# Designing a minibinder against a Rhizobium MarR-type protein

The target is an HTH marR-type domain-containing protein from Rhizobium.

Target sequence: MDLQGSTAALADVNLRPVSMSVLCNVIEKPGATAAEICRVLDMQRSNIVSILADLEGQGLVLRETDETDQRIQRLYATKRGFDVTSNSFALLSAHEERLLVNLHPSERSELLRLLSLIWQR

Starting binder: PAEYFKELYELGSILILIVKNSDDDDDDEEKEEKLNFLIEFSDLAQAFYIFFSKSGGETVYNRFFN

A model of the two together, with the target as the first chain:
């Protein structure tokens, strides 16, 4: 697999926010179960089934049966899963810079402070 | 790091409302391009906010920010 092929494949992947959060959780805890991820994300189990099927279908996550309990399925991110996550962080950073390019750093800080007031933490 | 992503999500959310409610001379295509950019920005920020707020995210943070 050459570098151009990997880059093109990453450019074609778009994930909904919740799907990206699930992928990040698999990366955070290799070997996590679907039940564990649901607990972390306050997600209903019916919702995670389709998300995991999508991530597996795109080659971002894989399942392995637990060595000690054959009813347990453990989740691991693939290399492509790591690459998509890295690209997503890079894309967010690029979007932030493009959005804020004409603002001085002090103006960016002031904007974030004003947003805090609007949302009334 | 969850706070940073929350701030980005809040920025994107308010800017979407501003663009949707703007009374300007932009054509529908230009307005759509602005909204698509802001939606993508907000979706990414939301995804990372959800993850870091619920999980702490130390492993992911160290891997992709260091």
């Amino acid at each position: 697999m050459d570098l151009q092929g990997s880059t093109a494949a990453l450019a074609d992947v778009n994930l909904r926010p919740v799907s990206m959060s699930v992928l990040c959780n698999v990366i955070e805890k290799p070997g996590a179960t679907a039940a564990e991820i649901c607990r972390v994300l306050d997600m209903q189990r019916s919702n995670i089934v389709s998300i995991l099927a999508d991530l597996e279908g795109q080659g971002l996550v894989l399942r392995e049966t637990d060595e000690t309990d054959q009813r347990i399925q453990r989740l691991y991110a693939t290399k492509r899963g790591f690459d998509v996550t890295s690209n997503s962080f890079a894309l967010l950073s690029a979007h932030e810079e493009r959005l804020l390019v004409n603002l001085h750093p002090s103006e960016r800080s002031e904007l974030l402070r004003l947003l805090s007031l609007i949302w009334q933490r | 790091p969850a706070e940073y992503f929350k701030e980005l999500y809040e920025l994107g959310s308010i800017l979407i409302l501003i663009v949707k409610n703007s009374d300007d001379d932009d054509d529908d295509e230009e307005k759509e391009e602005k909204l698509n950019f802001l939606i993508e920005f907000s979706d990414l920020a939301q995804a990372f906010y959800i993850f870091f707020s619920k999980s702490g995210g130390e492993t992911v943070y160290n891997r992709f920010f260091n």

Nothing here is measured: every structure and every effect on binding is a prediction.

1. Does E58N help or hurt predicted binding? Neither, so the starting binder stays. Binder residue 58 hydrogen-bonds to the target's Glu28 through backbone whether it is Glu or Asn, which may be why the swap matters little.

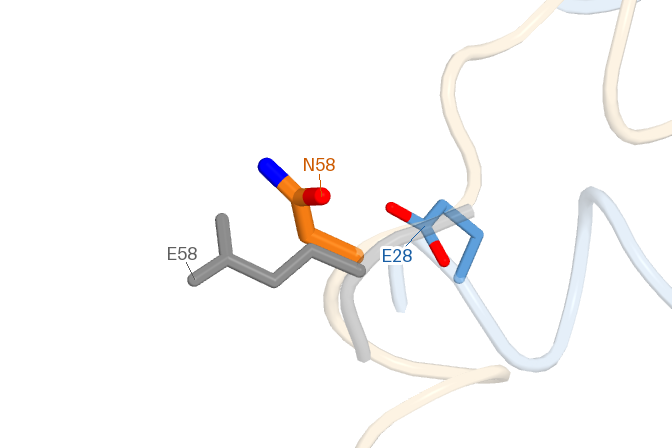
E58N beside target Glu28, with the old side chain gray, the new one orange and the target blue. Here and below, any dashes link polar atoms that lie close in one sampled model; the description keeps to bonds found in a majority of the models.

2. What do E40A and F64L do to the modelled strength of the complex? They weaken it and are dropped. Ala40 cannot make the binder's former hydrogen bond to target His95. Where Phe64 lay across the target's Ile27, Thr85, Ser86 and Phe89, leucine reaches only Ser86. Either loss could be responsible.

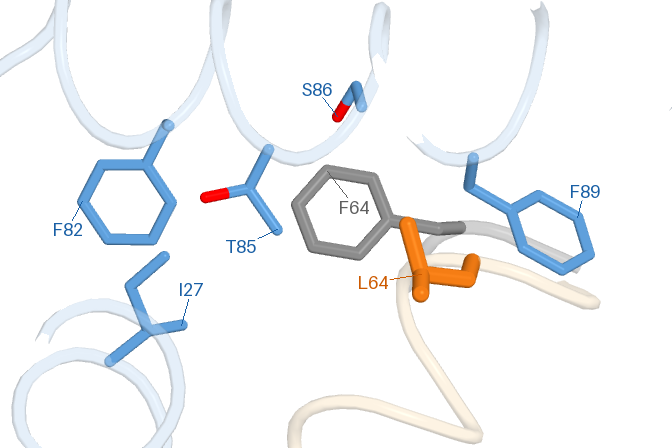
F64L with target Ile27, Phe82, Thr85, Ser86 and Phe89.

3. How does F51W rate for predicted binding? Very harmful, most likely, and it is discarded. The binder's Phe51, in its second helix, nestles among target Ser21, Cys24, Asn25 and Glu28. With tryptophan, no reliable bound arrangement emerges, perhaps because the larger ring does not fit.

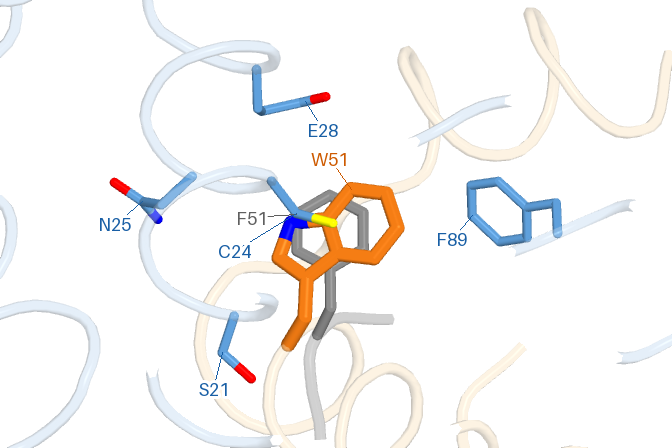
F51W with target Ser21, Cys24, Asn25, Glu28 and Phe89.

4. Do S42A and A47G help or hurt predicted binding? They help greatly, giving the best design so far. Binder position 42 makes no lasting target contact either way. Ala47 sat against target Pro17 and Met20, with a backbone hydrogen bond to Ser21, whereas glycine only grazes them. The binder's Ser55 also loses its bond to target Asn25. Lost contacts hardly explain a gain. Removing a methyl group might let the helix settle better, or Ala42 might stabilize it, but neither mutation is tested alone.

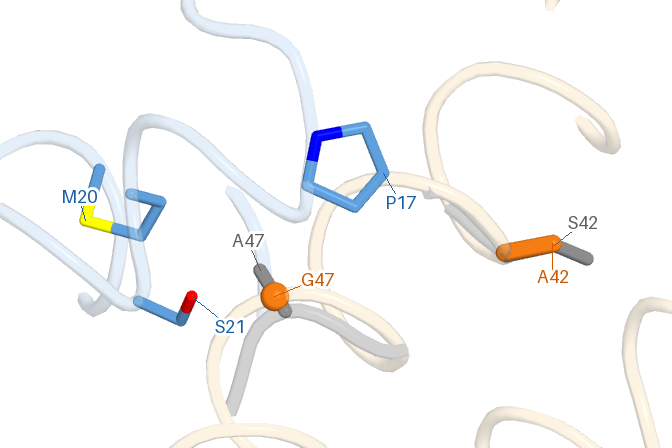
A47G and S42A with target Pro17, Met20 and Ser21.

5. What do Y4R, K6R, E10L and L11I do to the complex's computed strength? They weaken it, and none is kept. In the binder's first helix, Arg4 trades tyrosine's hydrogen bond and packing with target Glu96 for a salt bridge. Arg6 brushes target Trp119, and Leu10 rests on it as glutamate did. Ile11 keeps target Leu115 but loses Leu99 and Leu111, and that thinner hydrophobic contact may be part of the cost.

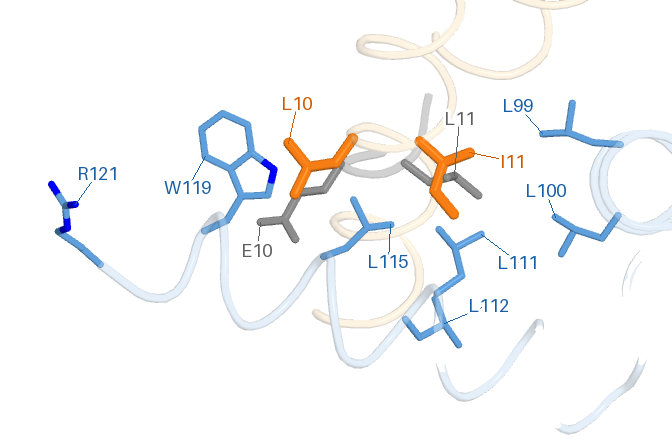
L11I and E10L with target Leu99, Leu111, Leu115, Trp119 and Arg121.

6. How do K6E, F37I, F48L and F65V rate for predicted binding? Most likely very harmful, so they are set aside. No dependable complex is modelled. The binder's Phe37 had met target His95, Arg98 and Leu99, its Phe48 had met Cys24, Ser88 and Phe89, and its Phe65 had met Phe89. Shrinking all these rings plausibly removes too much packing, outweighing any relief from taking away Lys6's positive charge near target Arg121.

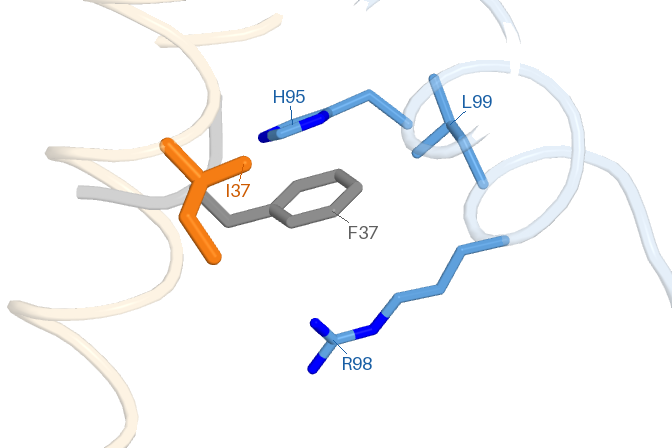
F37I laid onto the earlier design's pose, with target His95, Arg98 and Leu99.

7. Does E58K help or hurt in the prediction? It hurts, and Glu58 stays. A lysine near the target's acidic Glu28 sounds attractive, but no salt bridge appears, just the same backbone hydrogen bond. The contacts leave the decline unexplained.

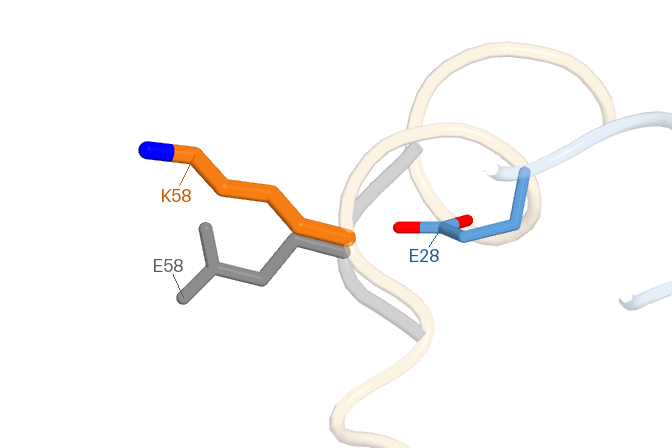
E58K with target Glu28.

8. What does R63L do to the predicted strength of the complex? Nothing notable, and it is not adopted. From the binder's third helix, arginine and leucine both lean on target Phe82, suggesting that this contact needs a hydrocarbon surface more than a charge.

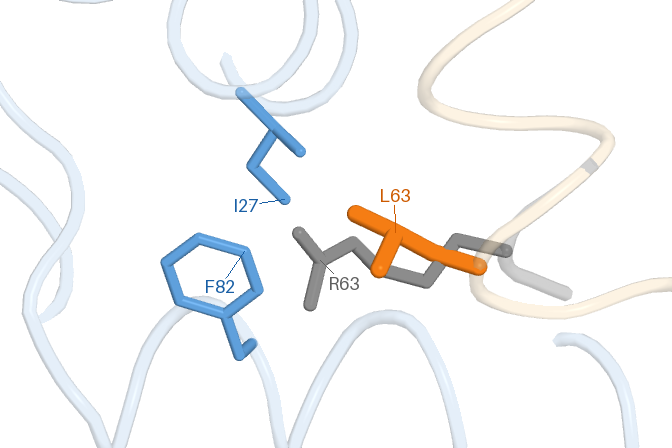
R63L with target Ile27 and Phe82.

9. How do I14Y, F41M, I50M and F51Y rate for modelled binding? Very harmful, most likely, and all are dropped. The binder's Tyr14 sits more firmly on target Leu115, and its Tyr51 adds hydrogen bonds to Ser21 and Glu28. But Met41 gives up target Glu96 and Leu99 while picking up Leu91, Met50 trades Ser21 for Val18, and the binder's Phe37 slips off Arg98 and Leu99. The new bonds apparently cannot offset the disturbed packing, though no single mutation can be blamed.

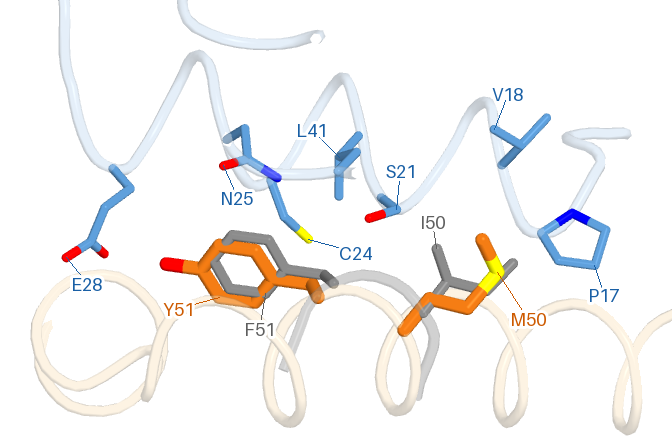
F51Y and I50M with target Pro17, Val18, Ser21, Cys24, Asn25, Glu28 and Leu41.

10. Does F51M help or hurt predicted binding? It hurts badly, so Phe51 remains. Methionine still reaches target Ser21, Cys24 and Glu28 but misses Asn25, and the binder's Leu11 loses target Leu99. With both a larger ring and a flexible chain faring poorly, this site seems to suit phenylalanine's particular shape.

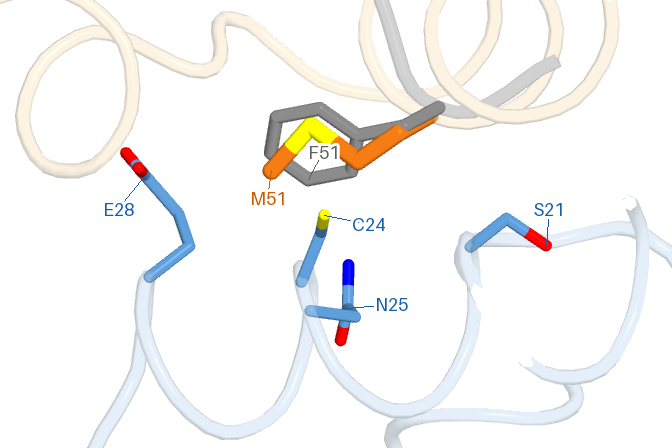
F51M with target Ser21, Cys24, Asn25 and Glu28.

11. What does F64L alone do to the complex's modelled strength? It strengthens it, and this becomes the best design so far. Phe64 had been touching target Ile27, Phe82, Thr85 and Ser86. Leucine settles against Thr85 and Phe89, perhaps a better hydrophobic fit, while the binder's Ile50 gains target Val18. This casts suspicion on E40A in step 2, although that binder also lacked S42A and A47G.

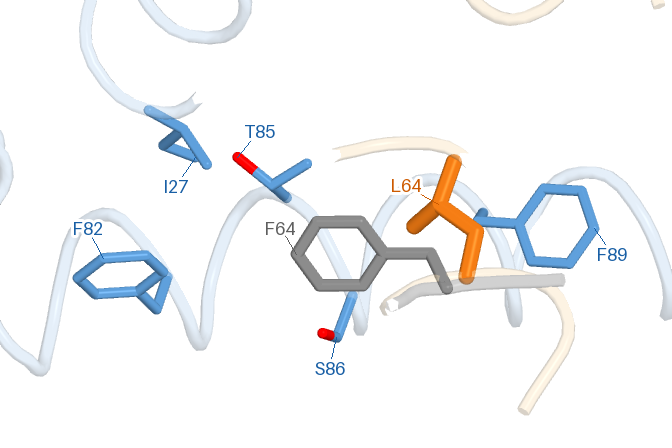
F64L with target Ile27, Phe82, Thr85, Ser86 and Phe89.

12. How do E10I, F37M, L44I and R63L rate for predicted binding? Beneficial, most likely, and all are carried forward. The binder's Ile10 offers target Trp119 a nonpolar partner in place of a charged one. Met37 keeps target His95 and Leu99 but not Arg98, and Ile44 keeps Ser88, Leu91 and Leu92. Leu63 now extends beyond target Phe82 to Thr85 and Ser86. Better nonpolar packing is a plausible reason, but the credit belongs to the group, and R63L alone changed little earlier.

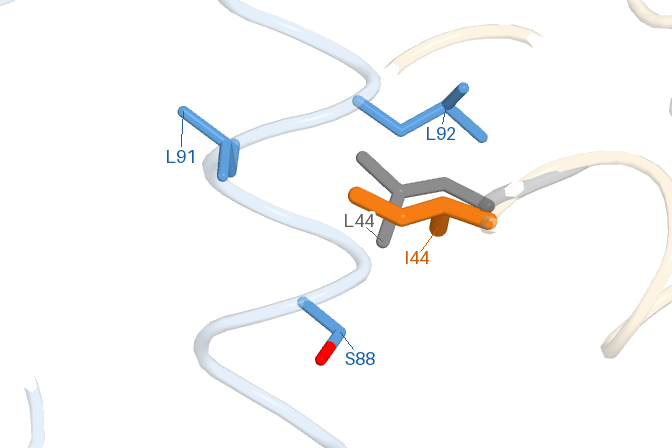
L44I with target Ser88, Leu91 and Leu92.

13. Do F41W and L64K help or hurt computed binding? They hurt and are not kept. The binder's Trp41 retains phenylalanine's partners, target Leu92, His95, Glu96 and Leu99, and adds a hydrogen bond to Leu92's backbone. Yet the binder's Tyr4 and Leu8 lose their packing against Glu96, and its Leu15 leaves Leu99, as though the larger ring crowds them. Lys64 also loses target Thr85 and brings a charge beside Phe89. Either mutation could be at fault.

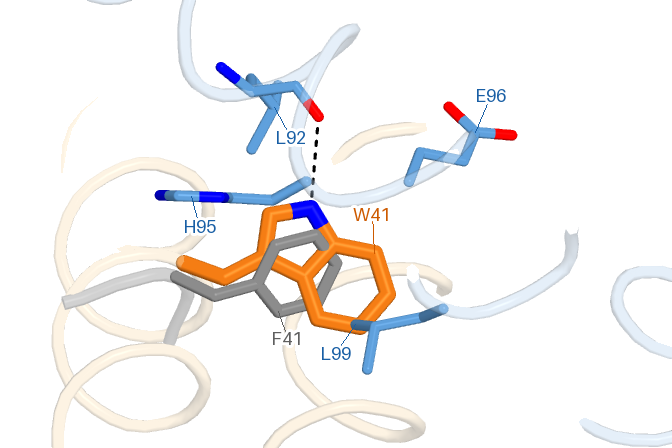
F41W with target Leu92, His95, Glu96 and Leu99.

14. What do D43F and E58H do to the predicted strength of the complex? They weaken it sharply and are discarded. The binder's Phe43 touches target Pro17 as aspartate did, and His58 keeps the backbone bond to target Glu28. These unchanged contacts do not account for so large a drop.

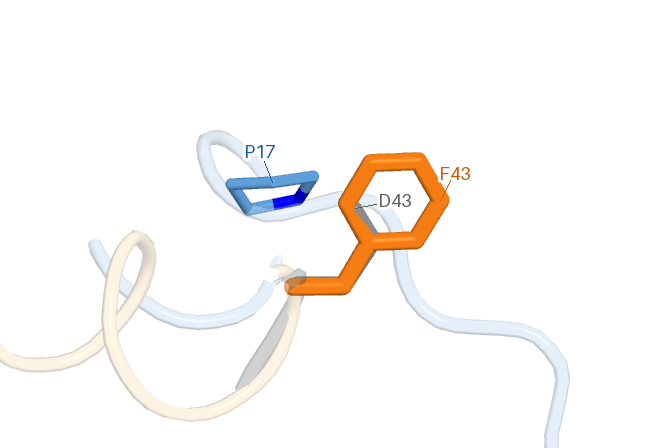
D43F with target Pro17.

15. How do D43Y, I44N, Q46M and G47K rate for modelled binding? Most likely very harmful, and none survives. No trustworthy complex is predicted. Binder positions 43 and 46 had flanked target Pro17. Asn44 would put a polar group against target Leu91 and Leu92, and Lys47 would need room near Met20 and Ser21, where glycine needed almost none. Both are plausible causes.

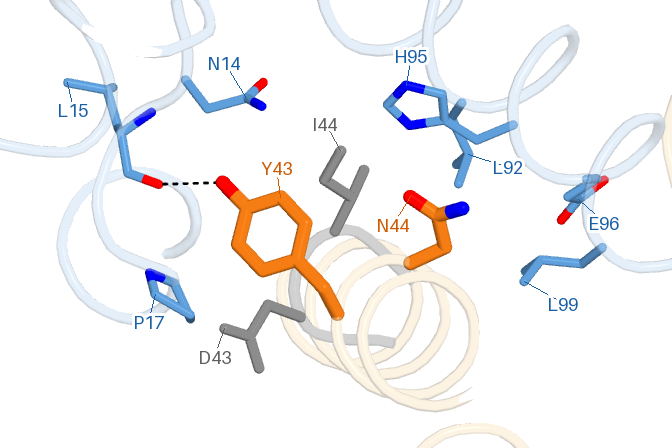
I44N and D43Y with target residues including Pro17, Leu92, His95, Glu96 and Leu99.

16. Do L8I and I44Q help or hurt predicted binding? They hurt greatly and are dropped. The binder's Ile8 keeps target Leu92 but loses Glu96, and Gln44 only skims Ser88, Leu91 and Leu92, where isoleucine fitted closely. As in step 15, a polar residue at 44 seems ill suited to those leucines, though neither step isolates it.

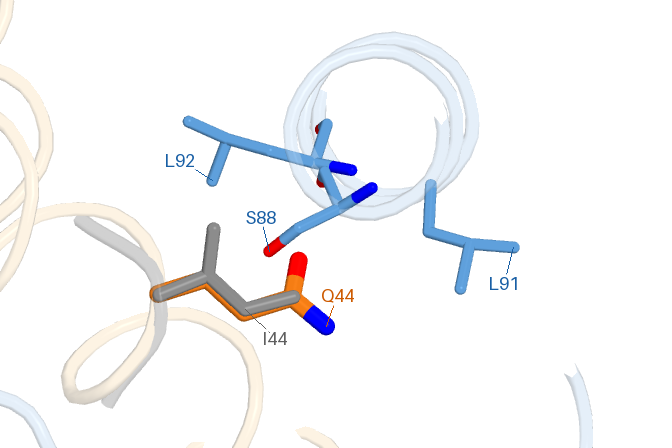
I44Q with target Ser88, Leu91 and Leu92.

The best design overall comes from step 12 and carries E10I, F37M, S42A, L44I, A47G, R63L and F64L. It is predicted to bind far better than the starting binder, with a confidently modelled interface.

Final binder: PAEYFKELYILGSILILIVKNSDDDDDDEEKEEKLNMLIEFADIAQGFYIFFSKSGGETVYNLLFN

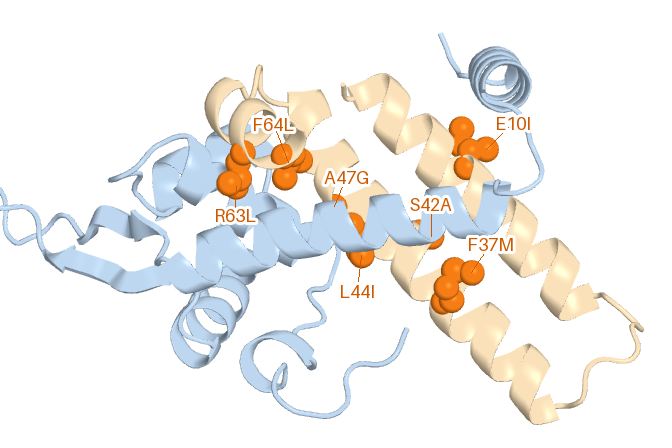
The final complex, with the target pale blue, the binder pale orange and side chains that differ from the start as orange spheres.

So what does this target want? The predictions favor a largely hydrophobic face, centered on the binder's second helix. The clearest preference is Phe51, against target Ser21, Cys24, Asn25 and Glu28. Evidence from combined mutations supports Phe41 against target Leu92 and Leu99, Ile or Leu at 44 against Leu91 and Leu92, Phe48 against Cys24 and Phe89, and Gly47 near Met20, together with Ala42.

On the flanks, the predictions favor the binder's Leu64 against target Thr85 and Phe89. They also accommodate nonpolar side chains at binder positions 10, 11, 37 and 63, facing target Trp119, Leu115, Leu99 and Phe82 respectively. The polar links worth preserving appear to be from binder Tyr4 to target Glu96, from binder Glu40 to target His95, and the backbone bonds joining binder residues 58 to 60 with target Glu28.

The predictions argue against replacing the binder's Phe51 or putting lysine at 58. More tentatively, they disfavor polar residues at 44, bulk at 47 and aromatic rings at 43. An added hydrogen bond is no assurance of better predicted binding when the surrounding packing suffers.